# Mutating a nanobody against an Acinetobacter helix-turn-helix protein

The target was a DNA-binding helix-turn-helix (HTH) domain-containing protein from Acinetobacter, though the sequence used may be just one domain of it. The nanobody's site spanned helical parts of the target and the loop at its C-terminal tail.

Target sequence: MAQKVATPLIQVDPAVFTRFIQENDGAVRGLLLSQLEDILIQGCMAVYGNNQTRIAEALGVNRGTLRTRMKELGYIGL

Starting nanobody: EVQLVESGGGLVQAGGSLRLFCAASGFSLGGYGMAWLRQAPGKRREWVALISITGFAQYADSVKDRFTISRDNAKNTVSLQMNSLKPEDTAIYFCARHDSRDRPLWGQGTQVTVSS

Predicted starting complex, target first:
Amino acid sequence: MAQKVATPLIQVDPAVFTRFIQENDGAVRGLLLSQLEDILIQGCMAVYGNNQTRIAEALGVNRGTLRTRMKELGYIGL
Amino acid sequence: EVQLVESGGGLVQAGGSLRLFCAASGFSLGGYGMAWLRQAPGKRREWVALISITGFAQYADSVKDRFTISRDNAKNTVSLQMNSLKPEDTAIYFCARHDSRDRPLWGQGTQVTVSS
């Protein structure tokens, strides 16, 4: 019986990813996680509109946490 | 030392265009949301444009469809293309690095003056 392997939602170009690691030594994890979070917020805005409460629900975070991250990522002004 | 430096300001006739540049040194822009703000004489500083770390842009209603924010992480710069300029756009323009946990990093600003 063949074992079914789920296709990952996220795929990276190995050459691009190698360069990212080399160019961001010491900061790779933080930068990559922030880019993913940016993409998630962007996607939720596209699906649910610019509604922070609904976006927070979709992402599984409280609204205060979402608002803090949106400020840091450049979605809300200071 | 961490620093933002704005440039590209000047005097321009109404209806004209300018492009502002913001150069970062001492840190990589790629990890931060970035903004342009402006302050006219006697008024409070207001945001103009925001750009997320992956390039999602948002604009104040007063500049929407006239201004375009962009980032070039390889050159470590953010720019603001300003078209169809109005006298109301006259202000000092500041580039800012967003961080809700620390004070925002600001440049010294660049003056834009739009004559009628």

Every structure and binding outcome here was computed, and nothing was measured. Residues are numbered sequentially along each chain, not by an antibody scheme.

At the start, the nanobody's CDR2 loop made most of the contacts. Its S52, I53 and T54 hydrogen-bonded to target D38, while L50 and F56 lay against the target's tail. In CDR3, H98 and S100 met target E72. A script chose the mutations, applying each set to the parent sequence, meaning the best design so far.

## R101L

R101L, in CDR3, was predicted to be harmless but no improvement, so the parent sequence stayed. The arginine had no steady contact with the target, which may be why its charge was dispensable. The mutant could not be placed confidently, leaving the leucine's role unknown.

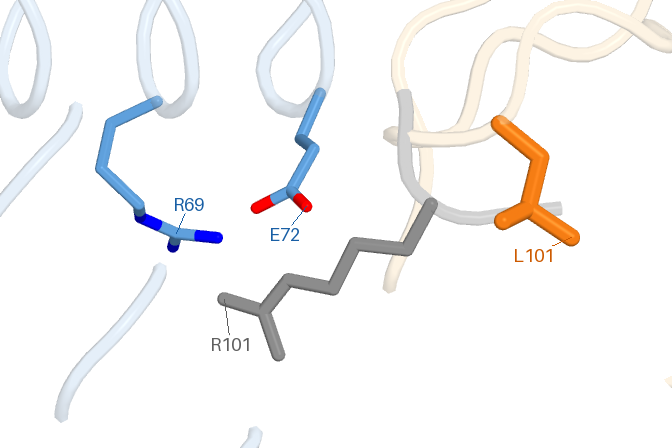
R101L near target R69 and E72, with the old side chain in gray, the new one in orange and target residues in blue. Throughout, dashed lines are the polar contacts of just the one model drawn; the text counts only contacts that most of the models share.

## H98Y/D102G

Predicted affinity rose with the CDR3 pair H98Y/D102G, and this mutant became the parent sequence. H98 had hydrogen-bonded to the backbone of target K71. The longer tyrosine bonded to the backbone of target G77 instead and rested against K71, G77 and L78. Binder position 102 went from no steady contact to grazing target K71.

Elsewhere, binder L37 gained contact with target L78, while binder F56 left target M45 and binder Q58 lost its hydrogen bond to target Y75. Neither mutation can be credited alone.

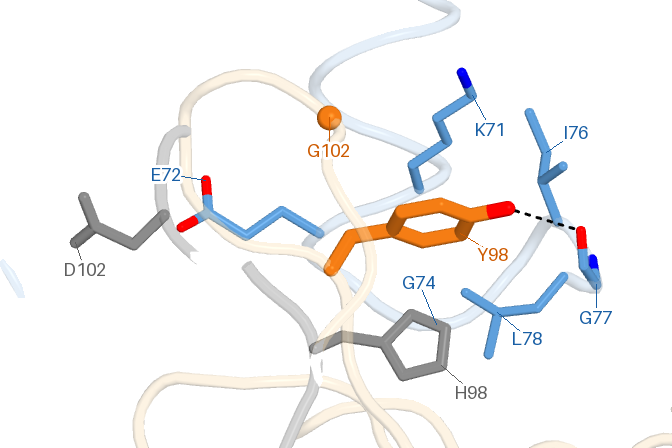
H98Y/D102G with target K71, E72, G77 and L78.

## G31W

By the model, G31W in CDR1 made the nanobody far less likely to bind. The glycine had made no consistent contact, and the mutant had no reliable pose, so contacts do not explain the drop. Perhaps the loop could not accommodate a large ring in this sequence context.

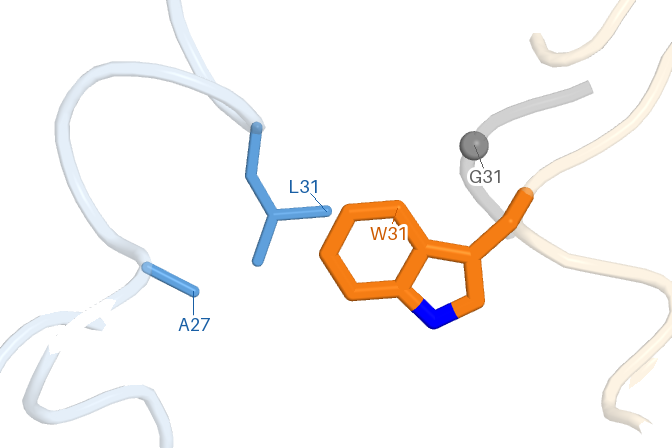
G31W beside target A27 and L31.

## Q58N

Shortening a CDR2 side chain with Q58N was predicted to be very harmful. In the parent sequence, Q58 only brushed target M45, G74 and Y75. Asparagine keeps the amide and is just one carbon shorter, yet the mutant's placement was uncertain. Such light contacts hardly account for so large a loss.

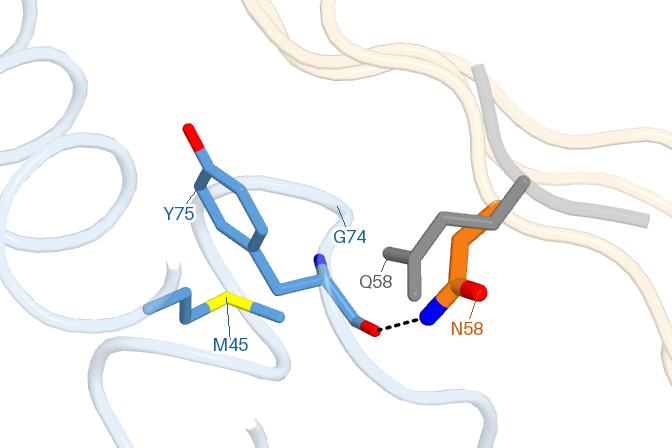
Q58N with target M45, G74 and Y75.

## S52F

Predicted affinity fell sharply with S52F. This CDR2 serine had hydrogen-bonded to target D38 while sitting against target Y75. Phenylalanine has no hydroxyl and needs much more room, so a lost bond and crowding are plausible causes, although no dependable pose emerged to show either.

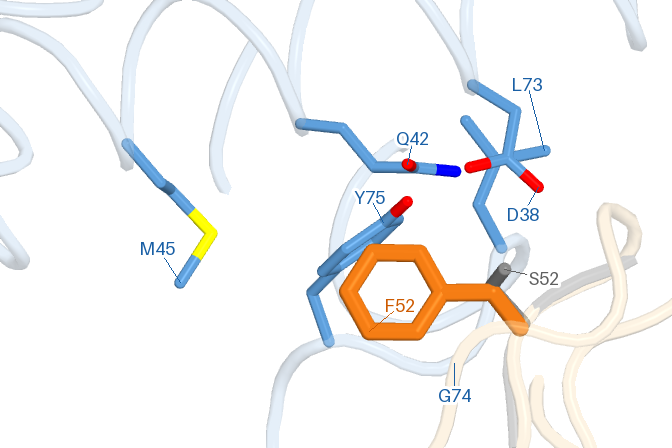
S52F laid onto the parent sequence's pose, among target D38, Q42, M45 and Y75.

## A35I/D99Y

A35I/D99Y was predicted to be harmful. In CDR1, the isoleucine reached target L78, where alanine had made no steady contact. In CDR3, position 99 skimmed target E72 both before and after. Other contacts appeared too, including a hydrogen bond from binder S100 to target E72. These gains leave the decline unexplained, and they show that a busier interface need not fare better.

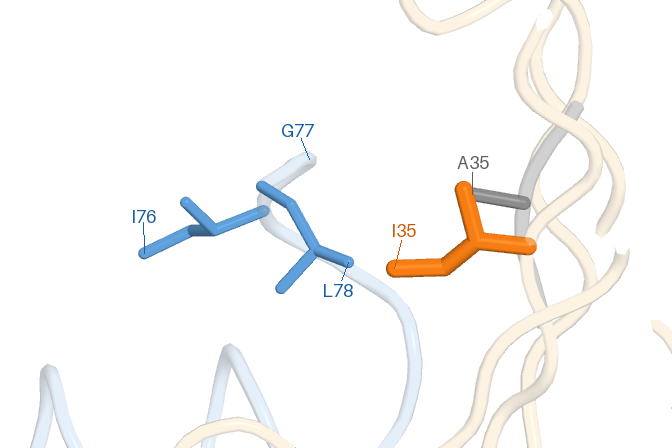
A35I near target I76, G77 and L78.

## L50F/R97L

The L50F/R97L mutant was much less likely to bind, according to the model. L50, in CDR2, had nestled against target I76 and G77, whereas R97, in CDR3, had no lasting target contact. The mutant's pose was unreliable. A rigid ring may have fitted poorly against the tail, or the arginine may have supported its own loop.

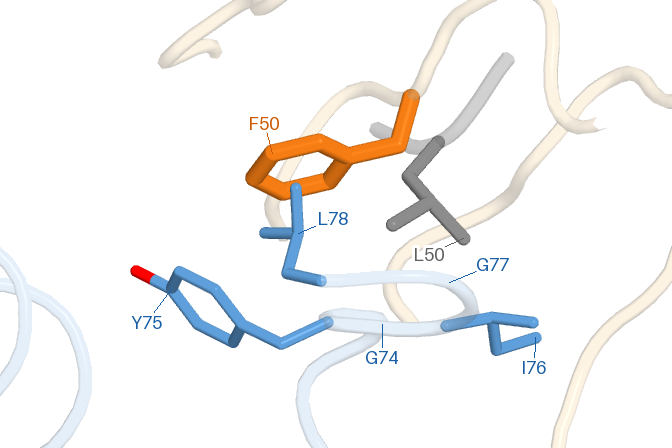
L50F beside the target's tail, G74 to L78.

## G33H

G33H, in CDR1, sent predicted affinity steeply down. The glycine's backbone had hydrogen-bonded to the backbone of target E72. Main chains that close leave little space for a side chain, so histidine probably obstructed the approach. The model found no convincing arrangement for the mutant.

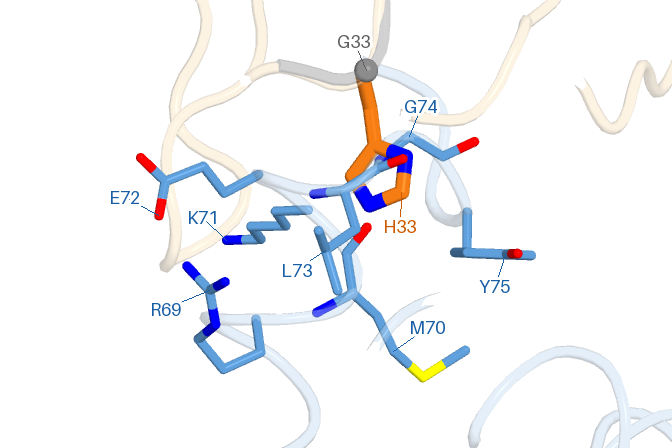
G33H laid onto the parent sequence's pose, with target R69 to Y75.

## L50E/S100R

Introducing two charges with L50E/S100R was predicted to be severely harmful. Binder L50 had covered target I76 and G77, and binder S100 had lightly touched target T68 and E72. No trustworthy pose resulted. Burying a glutamate against nonpolar surface is a likely cost, and any attraction between the arginine and target E72 did not rescue the pair.

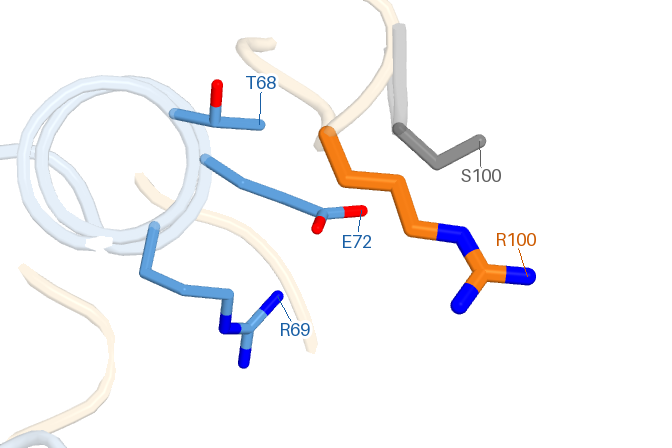
S100R laid onto the parent sequence's pose, near target T68, R69 and E72.

## M34I

M34I, in CDR1, raised predicted affinity greatly and was carried into the parent sequence. Methionine had no steady target contact, and isoleucine only grazed target G74. Meanwhile, binder I53 gained a backbone-to-backbone hydrogen bond with target L73, and binder L50 lost contact with target G77.

This position usually points into a nanobody's core, so the branched side chain may have helped settle the neighboring loops. The new bond is unlikely to be the whole explanation, since it also appeared with A35I/D99Y.

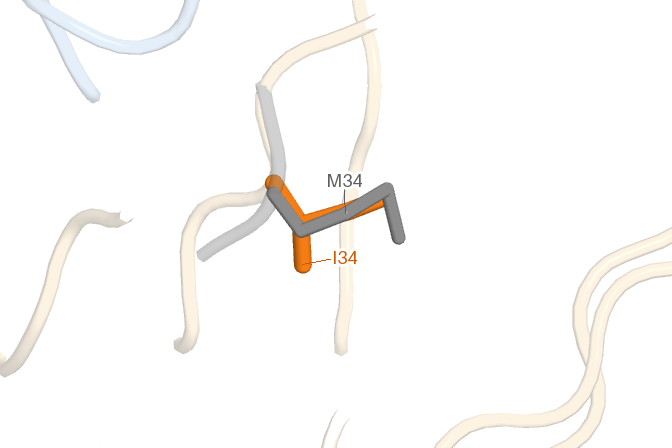
M34I, with no target residue close enough to be drawn.

## Y98H/R101S

Predicted affinity held about level with Y98H/R101S, and the parent sequence was retained. Back as histidine, binder position 98 still leaned on target K71 but gave up its packing and hydrogen bond with target G77. Binder W47 also lost G77, and position 101 stayed in faint contact with target T68. Unless the serine compensated, the tyrosine's hold on the tail was not essential in this background.

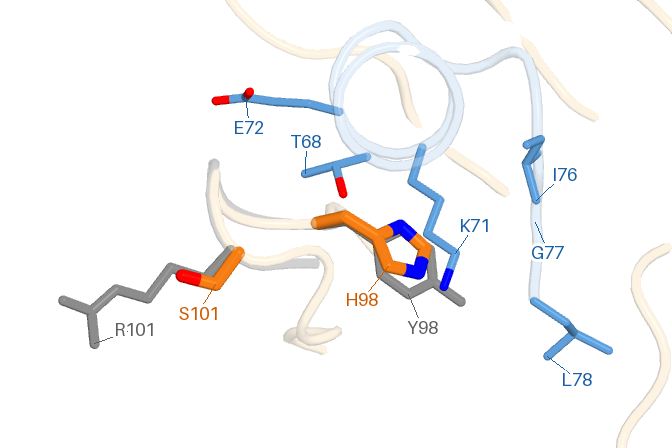
Y98H/R101S with target T68, K71, E72 and G77.

## I51T/S52R

The model judged the CDR2 mutant I51T/S52R less likely to bind. Threonine lost the isoleucine's slight contacts with target L73 and G74. Arginine might have been expected to pair with target D38, but it lay against G74 and Y75, and the serine's hydrogen bond to D38 disappeared.

Binder L50 also slipped from target Y75 and I76 to G74, while binder R97 gained a salt bridge to target E72. Together with S52F, this suggests that position 52 suits a small hydrogen-bonding residue.

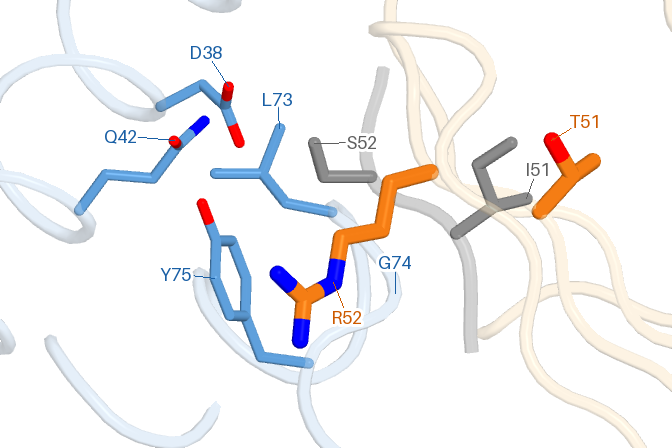
I51T/S52R with target D38, L73, G74 and Y75.

## G30L/G31W

Replacing adjacent CDR1 glycines with G30L/G31W was predicted to be helpful, giving a new parent sequence. Both glycines had only just reached target L31. Now the binder's leucine packed against that residue, and its tryptophan spread over target A27, G30 and L31. Small residues on a helix leave a shallow surface that can suit a flat ring.

G31W alone had been very harmful in the earlier prediction. The neighboring leucine, the intervening M34I or both may have let the ring fit, but no mutant separated these possibilities.

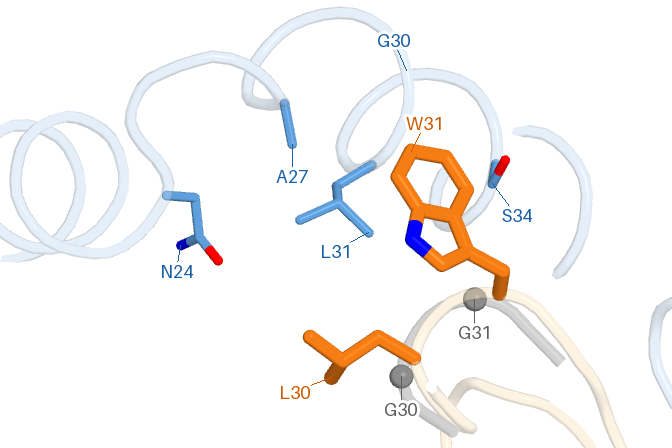
Binder G30L/G31W with target N24, A27, G30, L31 and S34.

## T54K

With T54K in CDR2, predicted affinity dropped a long way. Lysine kept the packing against target Q35 and D38 and the backbone hydrogen bond to D38, but lost the threonine's side-chain bonds to D38 and Q42. Binder W47 also left target G77. A positive charge near an aspartate was apparently no substitute for a well-placed hydroxyl.

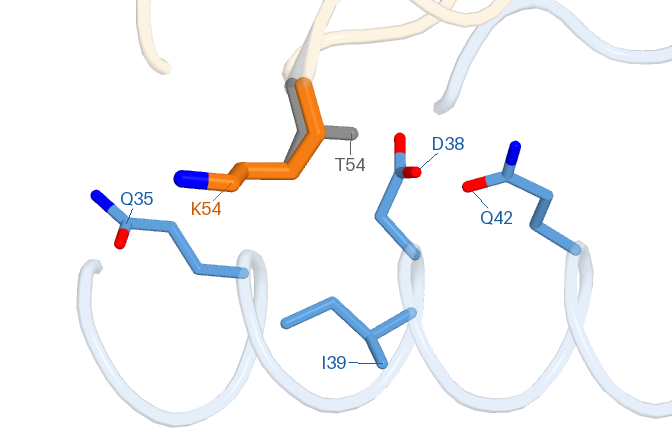
T54K with target Q35, D38, I39 and Q42.

## T54A/F56N

T54A/F56N left the nanobody far less likely to bind, by the model. Alanine removed the hydroxyl that had bonded to target D38 and Q42, and asparagine replaced the ring that had rested on target Q42 and Y75. Either CDR2 loss could have been responsible, and the mutant's pose was too uncertain to interpret.

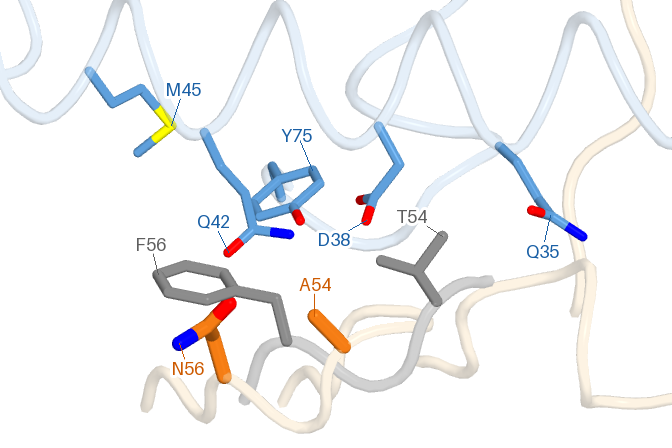
T54A/F56N with target Q35, D38, Q42 and Y75.

## F56L/G102S

F56L/G102S was predicted to do substantial harm. Binder F56 had lain against target Q42 and Y75, while binder G102 had skimmed target T68 and K71. The mutant was not placed with confidence. Leucine is hydrophobic but lacks an aromatic face, which may matter beside target Y75, though losing glycine's flexibility in CDR3 could also have contributed.

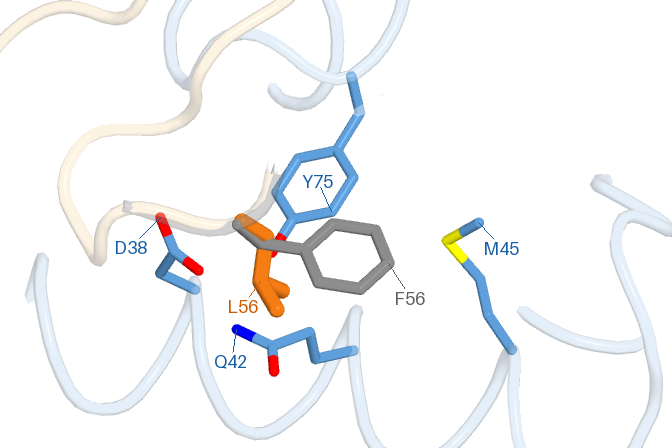
F56L laid onto the parent sequence's pose, with target D38, Q42, M45 and Y75.

## L50V/I51W

A large fall in predicted affinity followed L50V/I51W in CDR2. Leucine had contacted target Y75 and I76, whereas the shorter valine met G74 and Y75. Tryptophan lost the isoleucine's light touch on target L73 and G74 and found no steady partner.

The whole pose shifted: binder L30 left target L31, and binder W31 traded target A27 and G30 for V16, R19 and F20. Extra bulk at position 51 may have distorted CDR2, though the valine could share the blame.

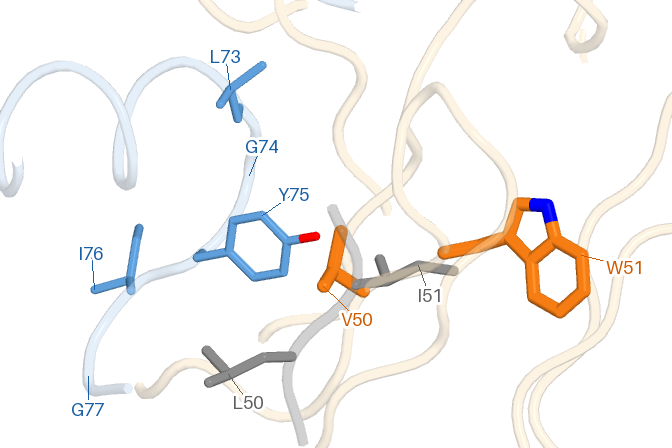
L50V/I51W with target L73 to G77.

## The final design

The best design was the G30L/G31W mutant, which also carried M34I and H98Y/D102G. By the model, it was far more likely to bind than the starting nanobody, and its interface was predicted with confidence.

Final sequence: EVQLVESGGGLVQAGGSLRLFCAASGFSLLWYGIAWLRQAPGKRREWVALISITGFAQYADSVKDRFTISRDNAKNTVSLQMNSLKPEDTAIYFCARYDSRGRPLWGQGTQVTVSS

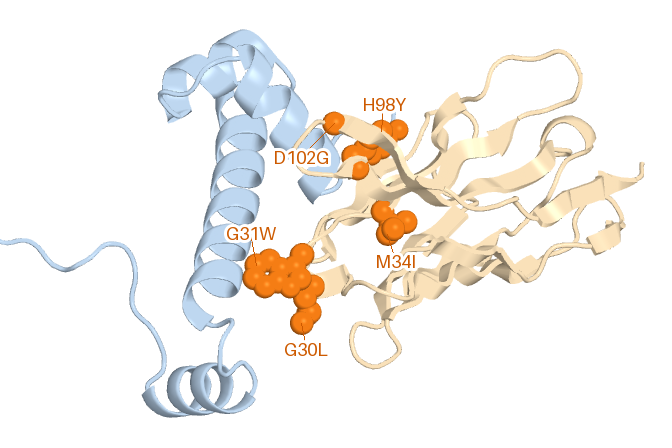
The final complex, with the target in pale blue, the binder in pale orange and side chains that differ from the start as orange spheres.

## What this target wants from a binder

The predictions favor a precise polar center in CDR2. Small hydroxyl side chains at binder S52 and T54 bonded to target D38, with T54 also reaching target Q42. Around them, the favored residues were hydrophobic: I53 against the target helices, L50 against target Y75 and I76, and an aromatic F56 against target Q42 and Y75. The evidence for L50 and F56 came only from paired mutations, and I53 was never varied.

In CDR1, the predictions favor glycine at 33 for a close backbone approach to target E72, and isoleucine at 34, probably for loop support. With those in place, the hydrophobic pair at binder positions 30 and 31 extended the interface around target L31. Framework L37 and W47 and CDR3 Y98 covered the tail around target G77, although histidine at 98 was tolerated alongside R101S.

The predictions argue against bulk at binder positions 33 and 52, losing the hydroxyl at 54, shortening Q58, and adding W31 without its accompanying CDR1 mutations. Every mutant that altered CDR2 had lower predicted affinity, so they favor preserving that loop and building around it.